The surface that the binder covers is a long stretch of helices on a t-SNARE coiled-coil homology domain-containing protein. Leucines, isoleucines, valines and alanines run along it, interspersed with polar and charged side chains. The binder is a 68-residue minibinder with three helices. All structures and binding effects described here are computed, not measured.

Target sequence: MLVGKGAVREMSNDIDKVIREIDQITQSKIDRVADKIDSELNSCGRELTNAASTLSQIKPLMDRLVAQVGQNAPDHVQILVTSIAQEVMSKVIAAGGNVDEVQKNIKDVDKLTDEIDNLTDEIDKLTNKIDEITDKYQK

Starting binder sequence: MKSYNSKIDEIRERYGDGFVFKKIDYDPDEIDDFFDEIKELLKEFLKVLEDNNLDADIIKDILDLVEN

Computed backbone of the complex, before any changes:
């Protein structure tokens, strides 16, 4: 049984069709998902950066405020102010830790979008290589 | 040929339409709740300063940071 050039040509055309379908899926679904991830990460990143900036500014101002009260207020007011300031700073530290954790998670997801882009590039390169191979057999 | 099919299956399994929502665990309400709690404590702080005729300029600056 001879495998003729007609059978090789038909296999090459079928491979080309599958390769084109792979490219369409990659561009129409994976690239759009990556763009959506990037858009959501950008929006979340700006909000978290603003939150971290605000939280970082509170401590030096609170330290000045407590010192000012310590110089000017009766003892019972100083005790109350110190208690409230400690509670404020406890909440600032907890919020800052939460913001830091979310920022790390966002950075990890950003790396995954880079991996999607790299995989897409690999598929494109393999598609071109298959076309080169099939062209050689058609000679 | 097997190389292409294997890579496509890997991409579809790893990066399918629903994967985005599973990988992002961010709740903006939790951060807003922290700021709301901080704001309420700062308002209590302000009331203590005002009731005792103490300088409130710094606490008002802190409140402006949190509210903006």

Each mutant is made from, and compared with, the best design so far, called the incumbent. Changes are always in the binder.

Mutant 1 combines Y15T and L65W. Tyr15, in the binder's first helix, hydrogen-bonds to target Glu115 and rests on Ile116, while binder Leu65, in the third helix, lies against target Gln57. How does the pair fare?

Result: The mutant underperforms badly in silico, and the starting design stays. No reliable pose emerges, so its contacts are unknown. Threonine may be too short to replace tyrosine, or tryptophan too bulky to replace leucine.

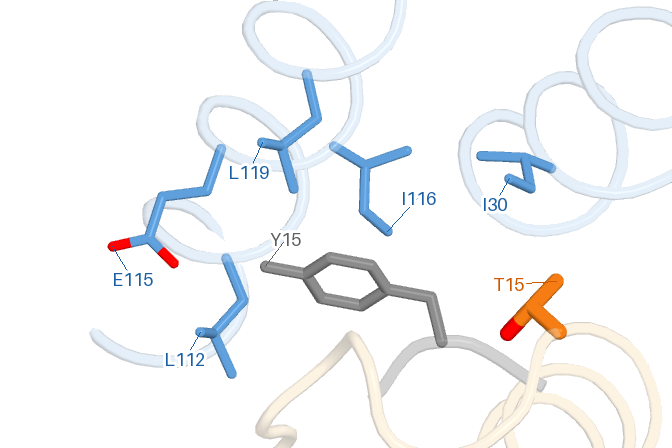
Y15T overlaid on the earlier pose near target Leu112, Glu115 and Ile116, with the old side chain gray, the new one orange and target residues blue. Dashes in these pictures mark polar contacts in a single prediction; only those that persist from model to model count as bonds in the text.

Mutant 2 carries R14L and D27N. Arg14, in the first helix, only grazes target Glu115, and Asp27, in the second, makes no lasting target contact. What does removing both charges do?

Result: The calculation favors this mutant, which becomes the incumbent. The pose shifts, and Leu14 lies against target Lys29, while Asn27 still has no steady partner. Binder Ser3 gains a hydrogen bond to target Glu40, Lys7 meets target Lys36, and Phe21 meets target Ile116, though Tyr4 leaves target Ile130. Leucine plausibly suits the hydrocarbon stem of Lys29, whose charge would repel arginine, but neither change is tested alone.

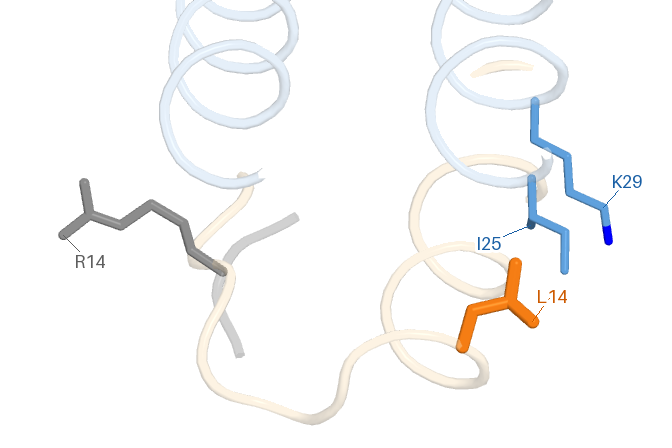
R14L beside target Ile25 and Lys29, with the old binder overlaid on the new pose.

Mutant 3 makes F19M and I31A, both in the second helix. Phe19 currently sits on target Leu119, and Ile31 on target Asn98. What follows from these substitutions?

Result: A far weaker binder is expected, and the incumbent stands. The model finds no dependable pose. Both changes remove hydrophobic bulk, which could loosen the interface or the binder's own fold.

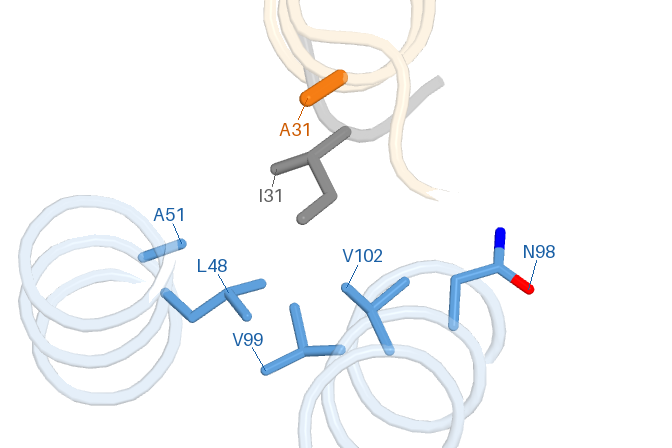
I31A among target Leu48, Ala51, Asn98, Val99 and Val102.

Mutant 4 pairs K7N with L49F. Lys7, in the first helix, leans on target Lys36, and Leu49, in the second, just brushes target Leu65, Val69 and Val81. How does it compare?

Result: The calculation finds little difference, so neither change is kept. Asn7 still meets Lys36, Phe49 settles onto all those hydrophobic neighbors, and binder Ser3 rests on target Glu40. However, binder loop residues Leu54 and Asp55 lose their packing on target Asn72 and Gln68, perhaps cancelling the gain.

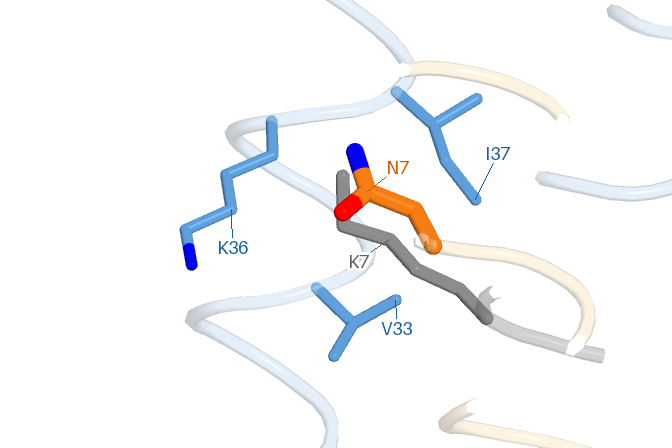
K7N near target Val33, Lys36 and Ile37.

Mutant 5 introduces Y15N and L49Y. In the incumbent, Tyr15 hydrogen-bonds to the backbone of target Thr26, and Leu49 skims target Leu65, Val69 and Val81. What happens when one tyrosine goes and another arrives?

Result: This mutant underperforms in silico and is dropped. Tyr49 covers the same patch and hydrogen-bonds to the backbone of target Leu65, but Asn15 hardly reaches target Ile30. Binder Ser3, Lys7 and Leu42 lose their contacts with target Glu40, Lys36 and Val88. Since a ring at 49 is tolerated in mutant 4, shortening Tyr15 is the likelier cause, as mutant 1 also suggests.

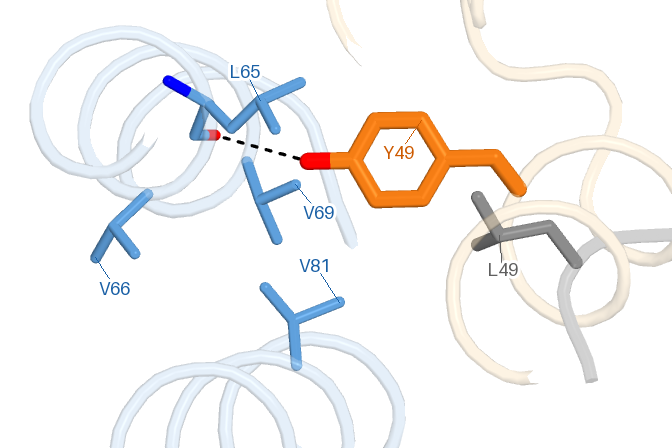
L49Y beside target Leu65, Val66, Val69 and Val81.

Mutant 6 has E37S and L65F. Glu37, in the second helix, forms a salt bridge with target Lys91, and binder Leu65 touches target Gln57. What is the predicted effect?

Result: The calculation strongly disfavors the pair, and the incumbent remains. No trustworthy pose is found. Serine cannot supply the salt bridge, and a ring at 65 may fit poorly, but their effects cannot be separated.

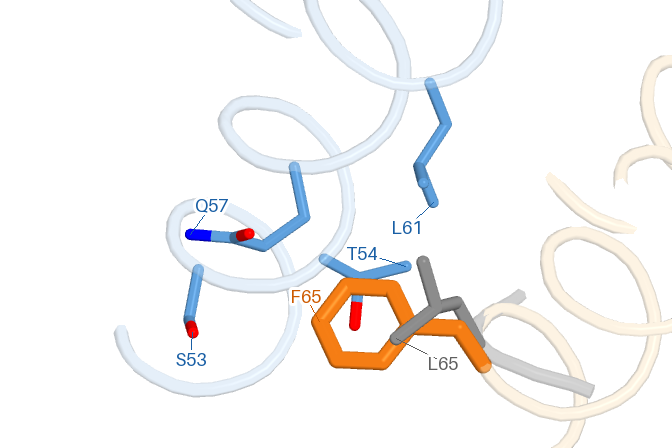
L65F near target Ser53, Thr54, Gln57 and Leu61.

Mutant 7 again uses L65F, this time with L42F. Leu42, in the second helix, rests on target Val88, and binder Leu65 on target Gln57. How do two phenylalanines fare?

Result: The mutant is expected to be a much weaker binder and is discarded. It takes a different pose, with Phe42 on target Met62 and Val88, and Phe65 on target Met89, Val92 and Ile93. Every mutant with an aromatic residue at 65 has fared badly, suggesting that a ring there disturbs the third helix's placement, though each carries a second change.

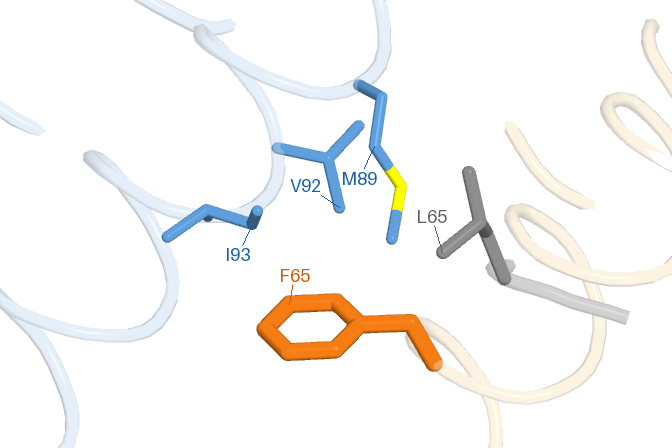
L65F beside target Met89, Val92 and Ile93, with the old binder overlaid on the new pose.

Mutant 8 joins M1E and I62L. Met1, at the binder's tip, touches target Cys44, and Ile62, in the third helix, lies on target Ile58, Leu61 and Met62. How is this combination judged?

Result: It is disfavored by the calculation and goes no further. Glu1 has no stable contact, while Leu62 keeps the same partners. Binder Phe21, Tyr26 and Leu65 gain contacts with target Ile37, Glu47 and Thr54, but Lys7 and Leu42 leave target Lys36 and Val88. Trading methionine's packing for an unpaired charge may be the cost.

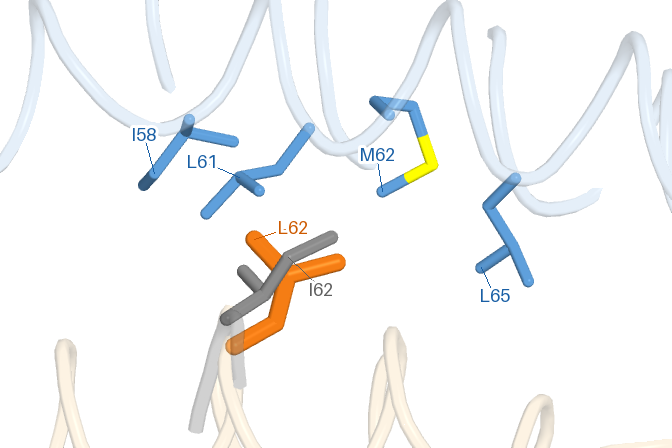
I62L against target Ile58, Leu61, Met62 and Leu65.

Mutant 9 couples I62L with F34N. Phe34, in the second helix, covers target Ala94, Ala95 and Asn98, and Ile62 again lies on target Ile58, Leu61 and Met62. What comes of this pairing?

Result: The mutant outperforms the incumbent in silico and replaces it. Asn34 stays on Ala95 and hydrogen-bonds to Asn98, while Leu62 holds Ile58 and Leu61. Binder Glu37 adds packing on target Lys91, and binder Leu65 on target Thr54. An amide plausibly suits Asn98 better than a ring does. Because I62L also appears in mutant 8, its partner seems to matter, although its own contribution is unknown.

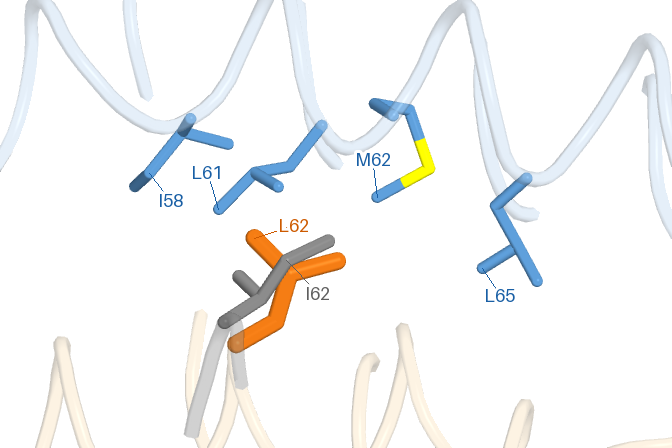
I62L with target Ile58, Leu61, Met62 and Leu65.

Mutant 10 makes E37D and L49N. Glu37 both lies along target Lys91 and pairs with its charge, and Leu49 lightly touches target Leu65, Val69 and Val81. What do these changes bring?

Result: A weaker binder is predicted, so both are left behind. Asp37 preserves the salt bridge and packing, and Asn49 still brushes the same patch. Binder Leu62 gains target Met62, while Leu42 loses target Val88. The contacts explain little, though both new residues favor helices less, and asparagine is a poor match for hydrophobic neighbors.

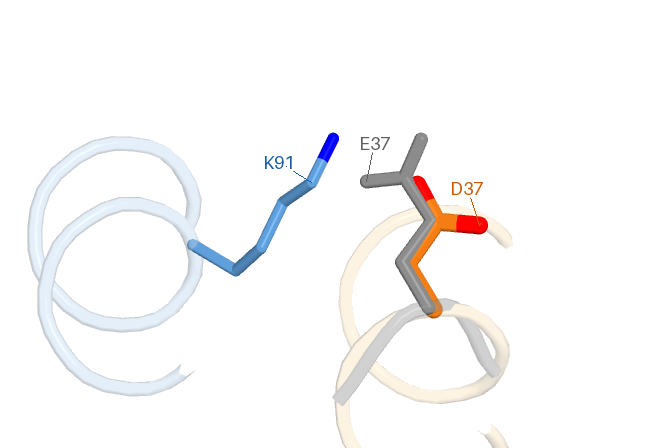
E37D next to target Lys91.

Mutant 11 combines E30D and L42F in the second helix. Glu30 touches and hydrogen-bonds to target Asn98, and Leu42 sits on target Val88. Where does this one land?

Result: It performs about the same in silico, and the incumbent stays. The shorter Asp30 barely reaches Asn98, while Phe42 spans target Ile58 and Val88, and binder Leu62 gains target Met62. Added packing may offset the lost hydrogen bond. This tolerance of Phe42 points further toward L65F as the trouble in mutant 7.

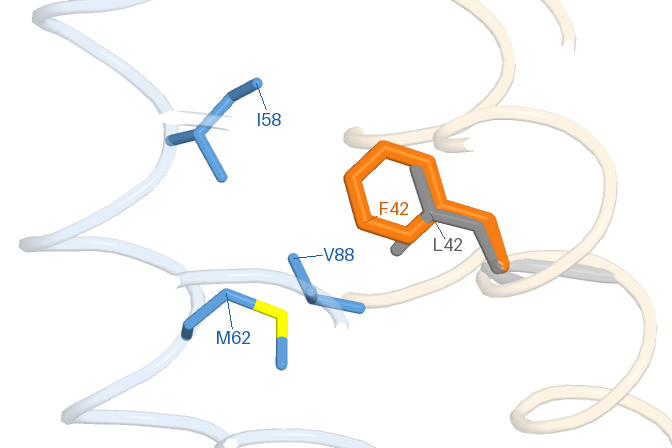
L42F near target Ile58, Met62 and Val88.

Mutant 12 carries K7R and P28L. Lys7 now rests on target Glu40, and Pro28, in the second helix, has no steady target contact. How does the model respond?

Result: This mutant is expected to be a stronger binder and takes over as incumbent. The pose shifts, with Arg7 lying on target Leu119 and forming a salt bridge with Glu122, and Leu28 meeting target Cys44 and Val102. Binder Leu14 gains target Leu112 and Glu115, and Val20 gains target Val109, while Ile11, Phe21 and Leu42 leave target Val33, Ile116 and Val88. Arginine's reach, leucine's packing and a helix freed of proline could all contribute.

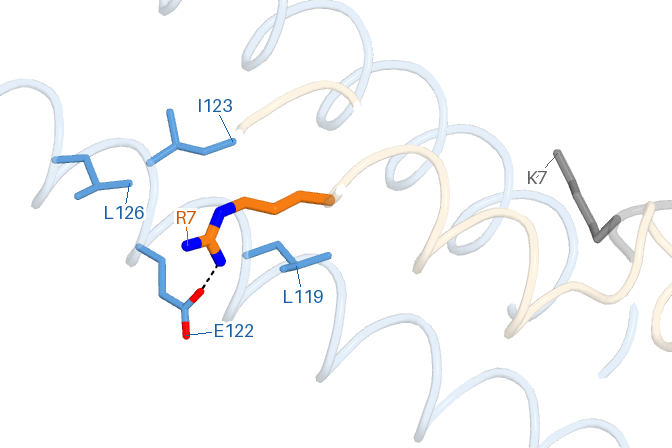
K7R near target Leu119, Glu122, Ile123 and Leu126, with the old binder overlaid on the new pose.

Mutant 13 has S3R and V48I. Ser3, in the first helix, no longer has a steady target partner, and Val48, in the second, touches target Leu80. What do larger side chains do here?

Result: The calculation shows no clear preference, and neither is adopted. Arg3 finds no partner, and Ile48 only skims target Val77, Leu80, Val81 and Ile84. The extra bulk apparently brings no closer fit.

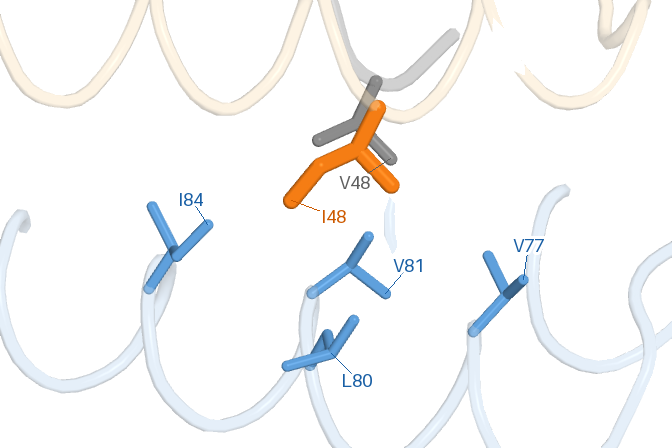
V48I near target Val77, Leu80, Val81 and Ile84.

Mutant 14 makes Y4F and D9E in the first helix. Tyr4 lies on target Ile22, and Asp9 makes no lasting target contact. How does it measure up?

Result: Predicted binding is essentially unchanged, leaving the incumbent in place. Phe4 keeps Ile22 and adds target Ile123, while Glu9 remains unengaged. The ring, rather than its hydroxyl, seems to do the work at position 4.

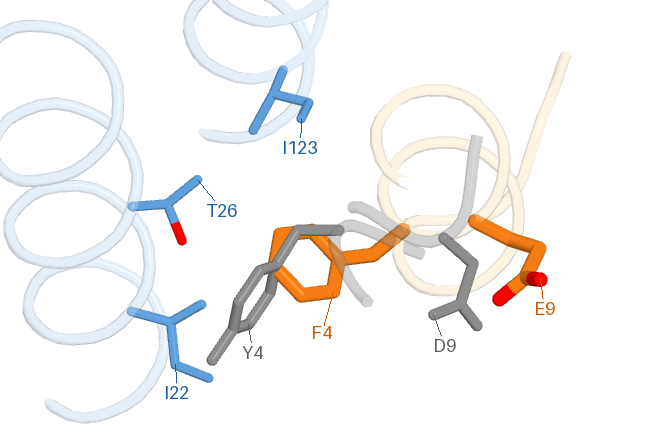
Y4F and D9E, with target Ile22, Thr26 and Ile123.

Mutant 15 pairs E10K with K23A. Glu10, in the first helix, grazes target Leu119, and Lys23, in the second, leans on target Asn105. What follows from reversing one charge and removing another?

Result: The mutant roughly ties the incumbent in silico and is not kept. Lys10 has no steady contact, and Ala23 scarcely touches Asn105. Both positions are probably peripheral.

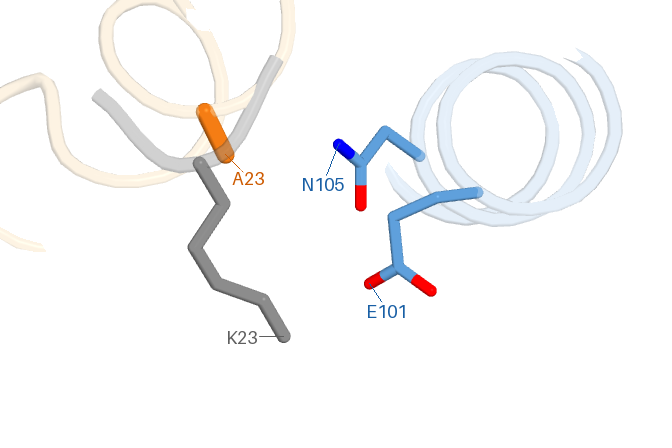
K23A near target Glu101 and Asn105.

Mutant 16 introduces I31F and N34S in the second helix. Ile31 rests on target Asn98 and Val99, while Asn34 touches target Ala95 and hydrogen-bonds to Asn98. What is the outcome?

Result: It is neither favored nor disfavored, so the incumbent holds. Phe31 extends its packing to target Ala51 and Ala95 and makes a backbone hydrogen bond with Asn98. Ser34 keeps Ala95 but lacks the hydrogen bond, and binder Phe35 loses target Ala51. The gains and losses appear to balance.

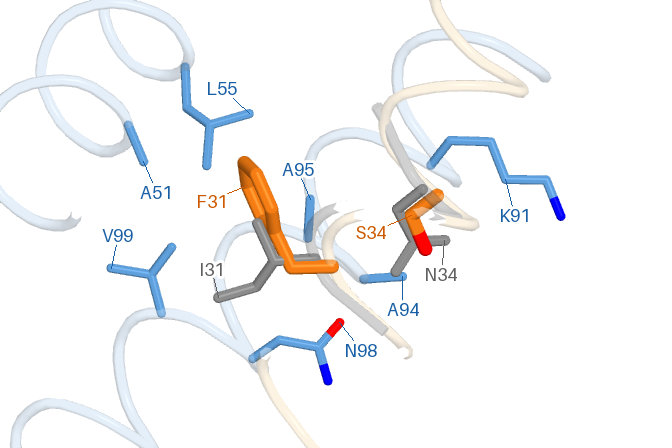
I31F and N34S among target Ala51, Ala94, Ala95, Asn98 and Val99.

The best design overall is mutant 12, which accumulates R14L, D27N, F34N, I62L, K7R and P28L. It far outperforms the starting design in silico, and its interface is predicted with confidence.

Final binder sequence: MKSYNSRIDEIRELYGDGFVFKKIDYNLDEIDDNFDEIKELLKEFLKVLEDNNLDADIIKDLLDLVEN

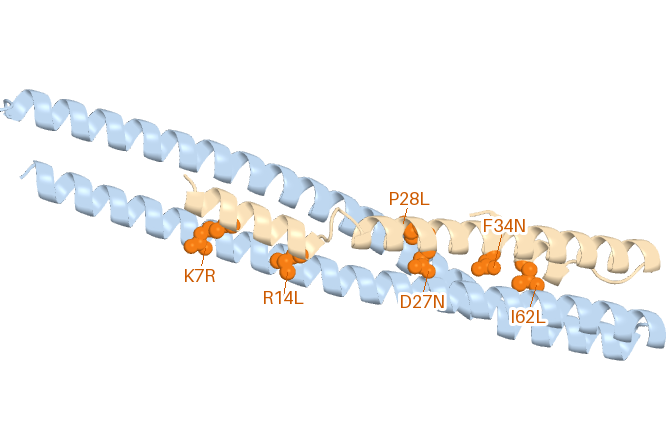
The final complex, with the target pale blue, the binder pale orange and side chains that differ from the start as orange spheres.

For this target, the predictions favor a long hydrophobic face with well-placed polar partners. The binder's second helix carries much of it, with Phe21 on target Ile37 and Val109, Leu28 on target Cys44 and Val102, and Ile31 on target Val99. Further along, Phe35 lies on target Ala51 and Leu55, Ile38 on target Val92, Leu41 on target Val88, and Phe45 on target Met62, Leu65, Val81 and Ile84. On either side, binder Leu14 and Tyr15 cover target Leu112, and aliphatic residues at binder positions 58, 62 and 65 follow the target helix from Thr54 to Leu65. Several of these positions are never varied, so their importance is inferred from contacts alone.

The favored polar partners are amides at binder positions 27 and 34 for target Asn98, glutamate at 37 for target Lys91, and arginine at 7 for target Glu122. Added bulk at 42, 48 or 49 brings no clear predicted gain. With the caution that every change comes in a pair, the calculations argue against aromatic rings at binder position 65, short side chains at 15 or 37, and stripping hydrophobic bulk from 19 and 31 together.